Researcher: The binder covers a helical surface with acidic, basic and nonpolar side chains, on an AMP-binding domain-containing protein from Hyphomicrobium.

Target sequence: MRKSIGTSAALDIIGDFQDVLRDRLYEFEKCKDASPAAQFKVLHDLSTTAETLGLLELALASERLVYQLRYDPDAPYDSDLSAAVVDAGGRAIHAIEDYLRHASH

Starting nanobody: QVQLQESGGGLVQPGGSLRLSCAASGDSFSLNVMGWYRQAPGHQRELVAVKSLSGSTEYTESVKGRFTISRDNARKMVYLQMNSLKPEDTAVYYCNAKLLAPVGGRYRLVDYWGQGTQVTVSS

Structure prediction before any mutation:
Amino acid sequence: MRKSIGTSAALDIIGDFQDVLRDRLYEFEKCKDASPAAQFKVLHDLSTTAETLGLLELALASERLVYQLRYDPDAPYDSDLSAAVVDAGGRAIHAIEDYLRHASH
Amino acid sequence: QVQLQESGGGLVQPGGSLRLSCAASGDSFSLNVMGWYRQAPGHQRELVAVKSLSGSTEYTESVKGRFTISRDNARKMVYLQMNSLKPEDTAVYYCNAKLLAPVGGRYRLVDYWGQGTQVTVSS
């Protein structure tokens, strides 16, 4: 996270990305019974959002699940890997929320 | 931790209108999606409308064009404007919120439900 920003425009951009991340995580939870093509699209969008924001843990968790889906196409995705994605996403959102709260003081 | 309180239900004639309101209280800074579900006697609870934090909406087919969901994130409110009501809209309407919450040391998407409000459309 960049400490030198501190302008209201930069805080608005970070807030917008947080909202996108929340929507991506909701769509991820919805897609567990979706087609493999839909699942890959959702995971790609989530991974791209995570990389743009420098959220390494979320990006890695997303890529692990993509790999599992590719190697076992008969299973929609591993429940432990899926839970890891949601957990990493929640930690990322909480950290961004804390950053925004302190930056506005 | 989150409590949801519905209001605005009641008895109305076919073709009438009602506006449902739902207030969220407690720790709700992580709310992702808020919405409305309904359950008629002998049926499973079904989605009516949802609205995400970024503004995306989804409606069940039978209410499209008649119902409008809106959301006030600052006041932690969600509303359902129901126009052109039909007898088949008769149900208990439940407010729902989904939020990321820590459960057992991991974040999970958790559903919270209101107590429900009765909507009855009868001639």

How do the two meet?

Modeller: Every structure and outcome here is computed, not measured. Numbering is sequential along each chain, without an antibody scheme. The binder's CDR1 and CDR2 loops lie along the target helix bearing D19, R22, D23, Y26 and K30. CDR3 reaches from there to the target helix bearing D87, G90 and R91. Each variant is made from, and compared with, the best design so far: the parent.

Researcher: Assume L100→A and R106→P are introduced in CDR3. Is binding predicted to drop?

Modeller: Yes, it's predicted to drop sharply, so the parent stays. Binder L100 grazes target L25, V86, G90 and I93, while binder R106 forms a salt bridge with target D87. The variant cannot be placed reliably. Alanine offers less nonpolar surface, and proline removes the charge and constrains the loop, so either could be responsible.

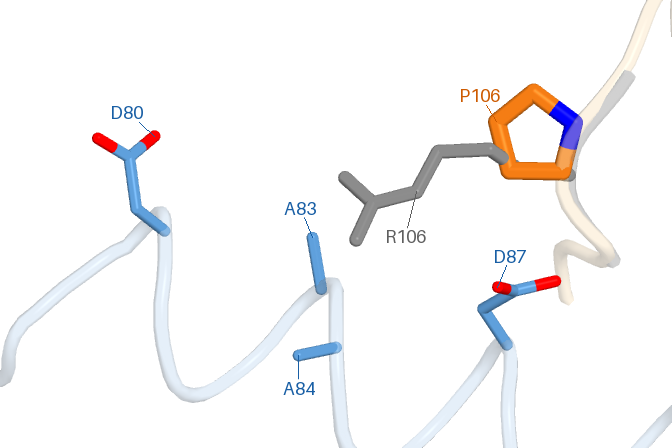
R106→P beside target A83, A84 and D87, with the old side chain gray, the new one orange and target residues blue. These views use one predicted model apiece and draw its polar contacts as dashes; the text counts only contacts that most of the models share.

Researcher: If V33→L is made in CDR1, does binding suffer?

Modeller: Yes, predicted binding suffers badly, and the edit is dropped. Valine rests against target Y26, but with leucine no dependable arrangement emerges. Both are nonpolar, so shape may matter, though the contacts don't show how.

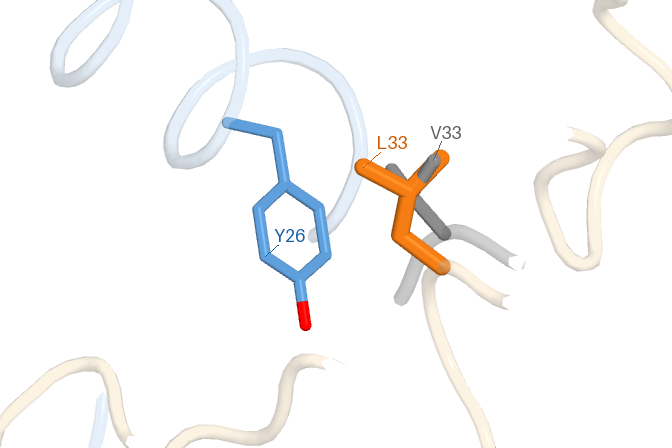
V33→L beside target Y26.

Researcher: Give a verdict on L53→F with S54→F in CDR2: tighter, looser or the same?

Modeller: Looser, by prediction, so neither is kept. Binder L53 lies against target D19 and R22, and binder S54 hydrogen-bonds to target D23. The variant's placement is uncertain. Two rings and no hydroxyl may suit this charged patch poorly, but the effects can't be separated.

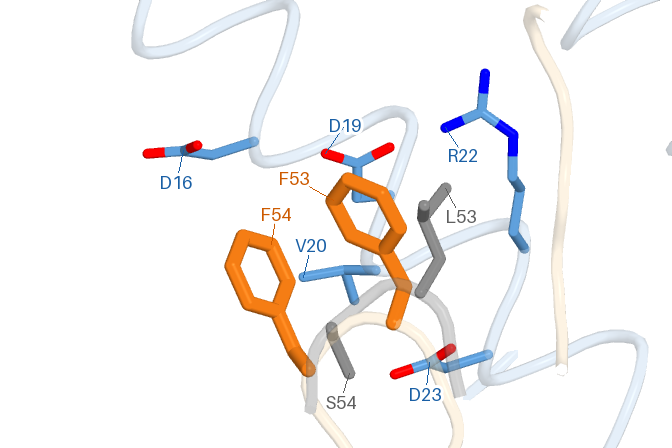
L53→F and S54→F near target D19, V20, R22 and D23.

Researcher: True or false: G105→H in CDR3 outperforms the parent.

Modeller: False, it's predicted to underperform, and glycine stays. Glycine has no persistent target contact, and the variant gives no trustworthy structure, so contacts don't explain this. The loop may need glycine's backbone freedom.

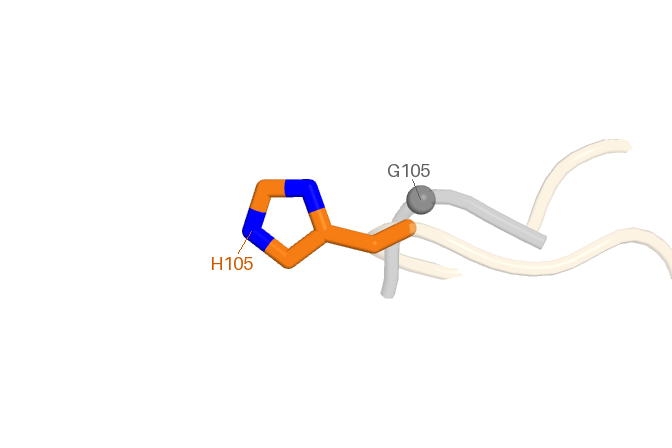
G105→H, with no target residue near enough to draw.

Researcher: Tell me whether S30→Q in CDR1 gains or loses affinity.

Modeller: Neither: predicted affinity is about unchanged, so serine remains. Serine only brushes target R22, whereas glutamine lies against it and forms a hydrogen bond. That bond may merely repay the cost of displacing water and ordering a flexible side chain.

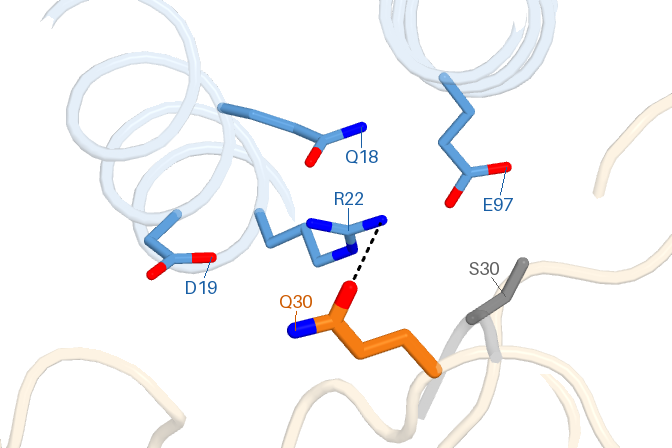
S30→Q near target Q18, D19, R22 and E97.

Researcher: What is the expected outcome of S54→Q in CDR2 with L109→F in CDR3?

Modeller: Likely improved, and this becomes the parent. Binder Q54 trades serine's hydrogen bond to target D23 for a backbone one, and nestles against target D19, V20 and D23. Binder L53 also gains a backbone bond to that aspartate. Binder F109 keeps leucine's contacts with target Y26 and E29 and adds L25 and V86, plausibly because its ring spans nonpolar surface on both helices. Neither edit can be credited alone.

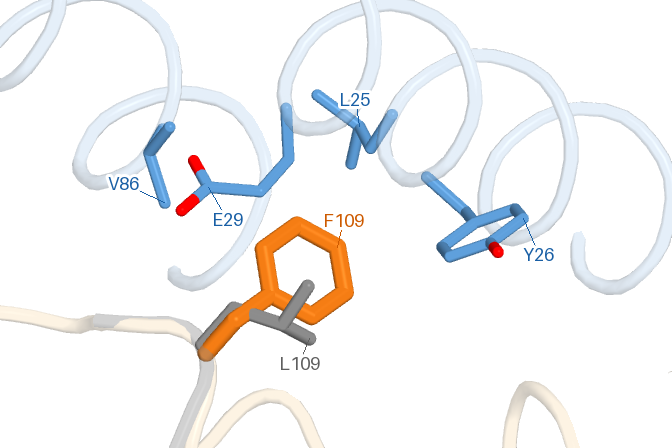
L109→F among target L25, Y26, E29 and V86.

Researcher: Assume S30→D in CDR1 and F109→L in CDR3. Is binding predicted to drop?

Modeller: Yes, it's predicted to drop steeply, and the parent stands. Binder S30 now hydrogen-bonds to target R22 and E97, and binder F109 touches both helices. The variant has no reliable placement. Aspartate might be repelled by target E97, and leucine might give up the ring's reach, but their shares are unknown.

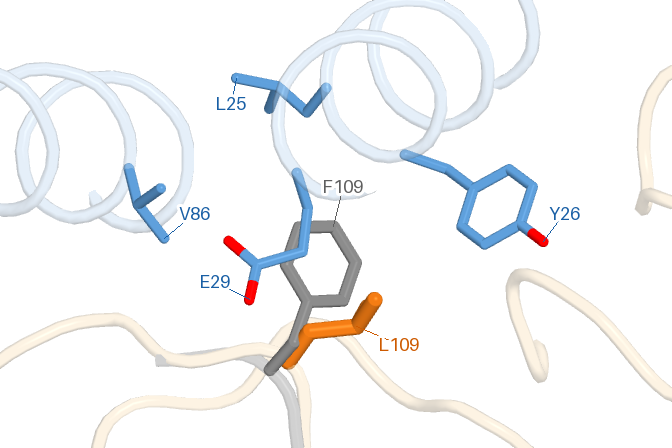
F109→L, laid onto the parent's pose, with target L25, Y26, E29 and V86.

Researcher: If F29→V is made in CDR1, does binding suffer?

Modeller: No, it's expected to hold steady, and the parent is retained. Phenylalanine touches target E97, while valine makes no lasting contact. Elsewhere, binder Y107 gains packing against target D87. The ring at binder position 29 appears dispensable.

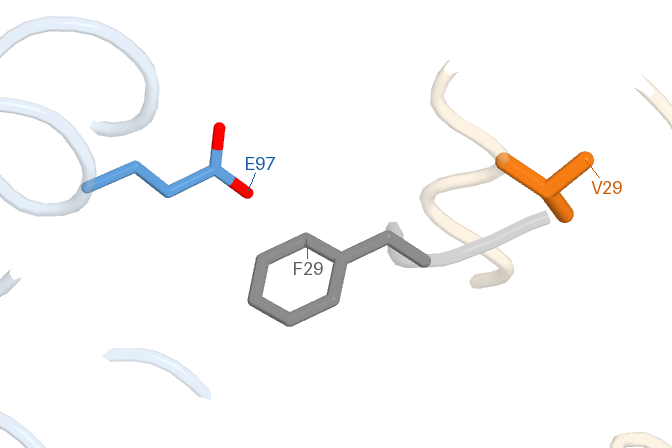
F29→V near target E97.

Researcher: Your verdict on N32→D in CDR1: tighter, looser or the same?

Modeller: About the same in the prediction, so asparagine stays. Its hydrogen bond and packing with target R22 give way to a salt bridge, and binder Y107 gains packing against target D87. However, binder S52 and L53 lose their bonds to target D23, and L53 loses contact with target D19. The gains and losses may cancel.

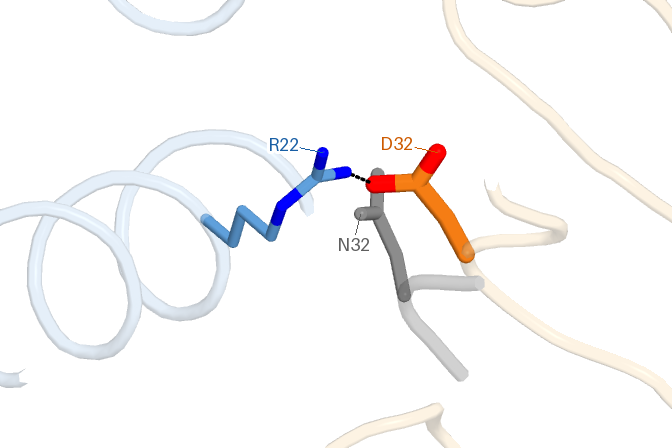
N32→D beside target R22.

Researcher: True or false: V33→F in CDR1 with K98→D in CDR3 outperforms the parent.

Modeller: False, it's predicted to fall far short, and both are discarded. Both positions still touch target Y26. Binder F33 adds target R22 and D23, and binder D98 forms a salt bridge with target K30. Yet binder L53 and Q54 lose their backbone bonds to target D23, and L53 leaves target D19. The new contacts may come at CDR2's expense, through either edit.

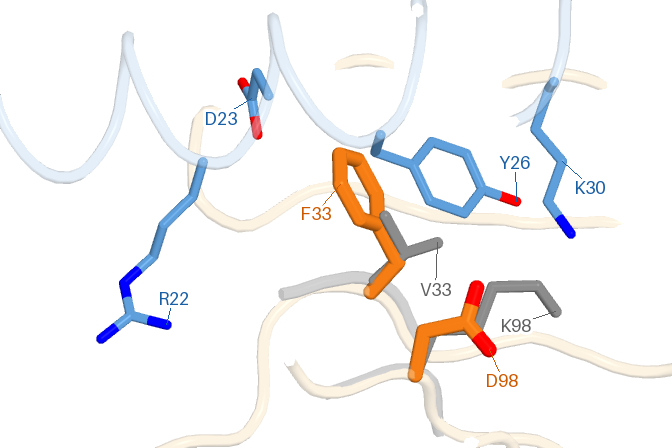
V33→F and K98→D with target R22, D23, Y26 and K30.

Researcher: Does L100→F with Y107→N in CDR3 gain or lose affinity?

Modeller: It loses a great deal of predicted affinity, so the parent continues. Binder L100 sits against target G90, while binder Y107 covers target G90 and R91 and makes a backbone bond to D87. The variant's contacts can't be assigned with confidence. Glycine leaves a shallow spot on a helix, which phenylalanine might crowd or asparagine leave uncovered.

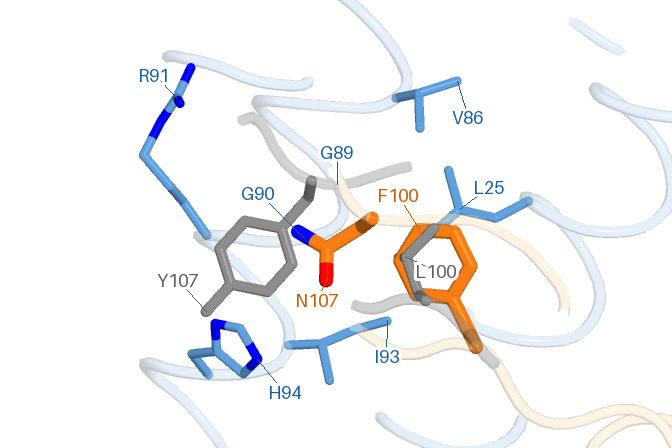
L100→F and Y107→N near target V86, G90, R91 and H94.

Researcher: Report the expected outcome of Q54→V in CDR2.

Modeller: Likely comparable, and glutamine is kept. Valine preserves the packing against target D19, V20 and D23 and the backbone bond to D23. That suggests the side-chain amide isn't essential in this parent.

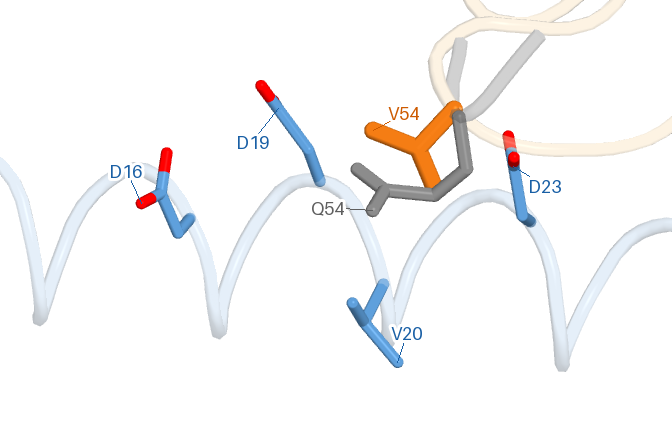
Q54→V near target D19, V20 and D23.

Researcher: Assume K98→L in CDR3. Is binding predicted to drop?

Modeller: Yes, it's predicted to drop, so lysine stays. Either side chain touches target Y26. Binder Y107 gains packing against target D87, but binder S52 and L53 lose their bonds to target D23, and L53 loses target D19. Those same shifts accompany N32→D without a penalty, so they don't fully explain this. Lysine's charge or unbranched shape may matter.

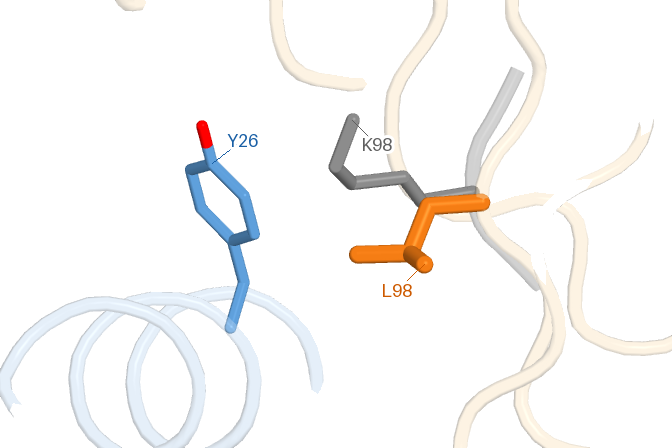
K98→L beside target Y26.

Researcher: If L31→R is made in CDR1, does binding suffer?

Modeller: No, predicted binding improves, making this the parent. Leucine has no stable contact, whereas arginine forms a salt bridge with target D19, plus packing and a backbone bond with target R22. Binder Q54 gains a hydrogen bond to target D23 but loses packing with D19, and binder N32 loses packing with target R22. A long, positive side chain reaching an acidic partner plausibly explains the gain.

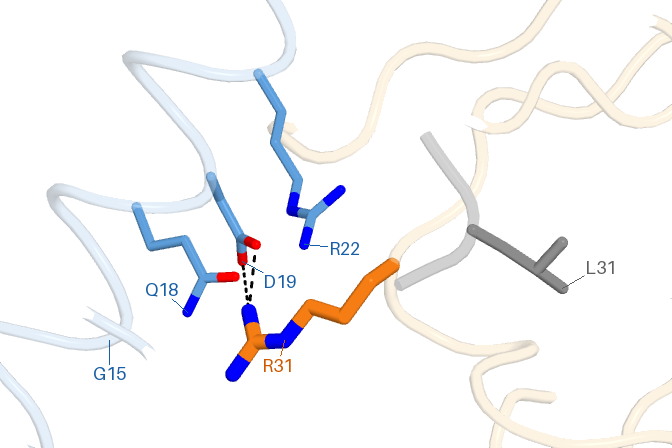
L31→R near target G15, Q18, D19 and R22.

Researcher: Give a verdict on V33→H in CDR1: tighter, looser or the same?

Modeller: Tighter, as modelled, and it carries forward. Histidine keeps valine's contact with target Y26, adds R22 and hydrogen-bonds to D23. A compact ring that both packs and bonds seems to suit this junction. The gain comes despite binder R31 losing its backbone bond to target R22 and sitting near that positive charge, and binder E58 nearing the similarly charged target E27.

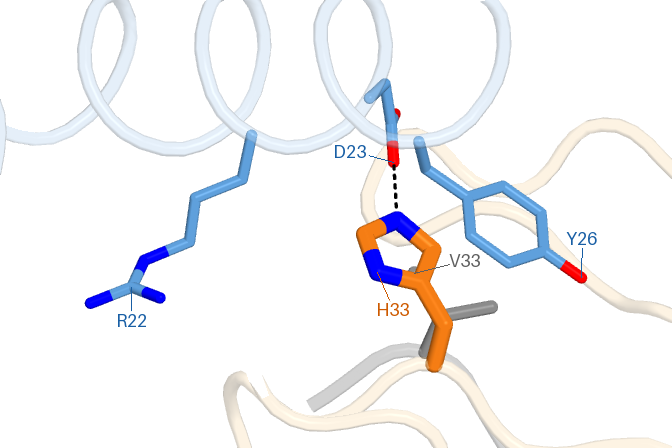
V33→H with target R22, D23 and Y26.

Researcher: True or false: H33→P in CDR1 outperforms the parent.

Modeller: False, it's predicted to do far worse, so histidine remains. Proline keeps only target Y26, giving up R22 and the bond to D23. Binder Q54 also loses a bond to that aspartate, and binder R31 leaves target Q18, though its charge conflict with R22 eases. Lost polar contacts and a constrained backbone are plausible causes.

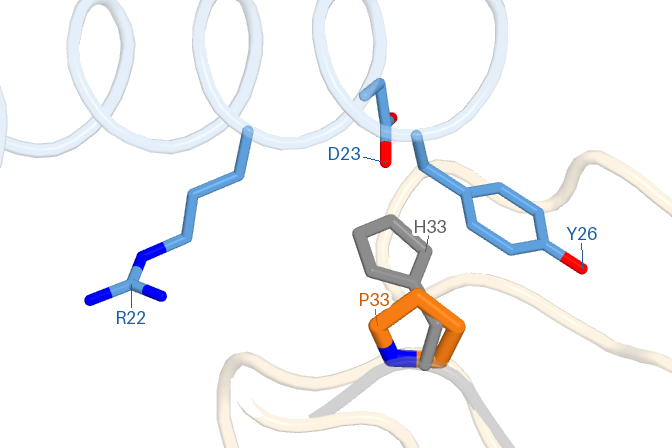
H33→P with target R22, D23 and Y26.

Researcher: Which design comes out best overall?

Modeller: The one carrying L31→R, V33→H, S54→Q and L109→F. It is predicted to bind far better than the start, with a confidently modelled interface.

Its sequence: QVQLQESGGGLVQPGGSLRLSCAASGDSFSRNHMGWYRQAPGHQRELVAVKSLQGSTEYTESVKGRFTISRDNARKMVYLQMNSLKPEDTAVYYCNAKLLAPVGGRYRFVDYWGQGTQVTVSS

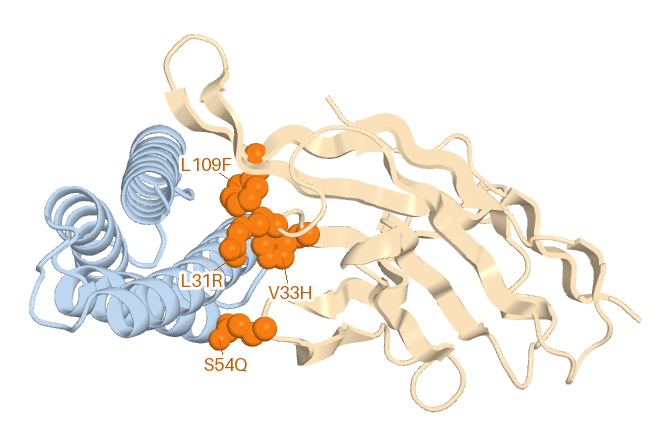
The whole final complex, with the target pale blue, the binder pale orange and side chains that differ from the start as orange spheres.

Researcher: What does this target want from a binder?

Modeller: The predictions favor partners for target D19 and D23: a long positive side chain at binder position 31, a hydrogen-bonding ring at 33, and backbone bonds involving 53 and 54, where glutamine and valine at 54 fare alike. They favor keeping binder K98 against target Y26. The best design also spans both helices with aromatic F109, an edit never tested alone. It retains binder L100 and Y107 over target G90, and salt bridges from binder R106 to target D87 and binder E58 to target K30.

On the binder, the predictions disfavor leucine or proline at 33, leucine at 98 and histidine at 105. They also disfavor these pairs: F53 with F54, F33 with D98, D30 with L109, A100 with P106, and F100 with N107. An added contact is not enough by itself, so check what the rest of the interface gives up for it.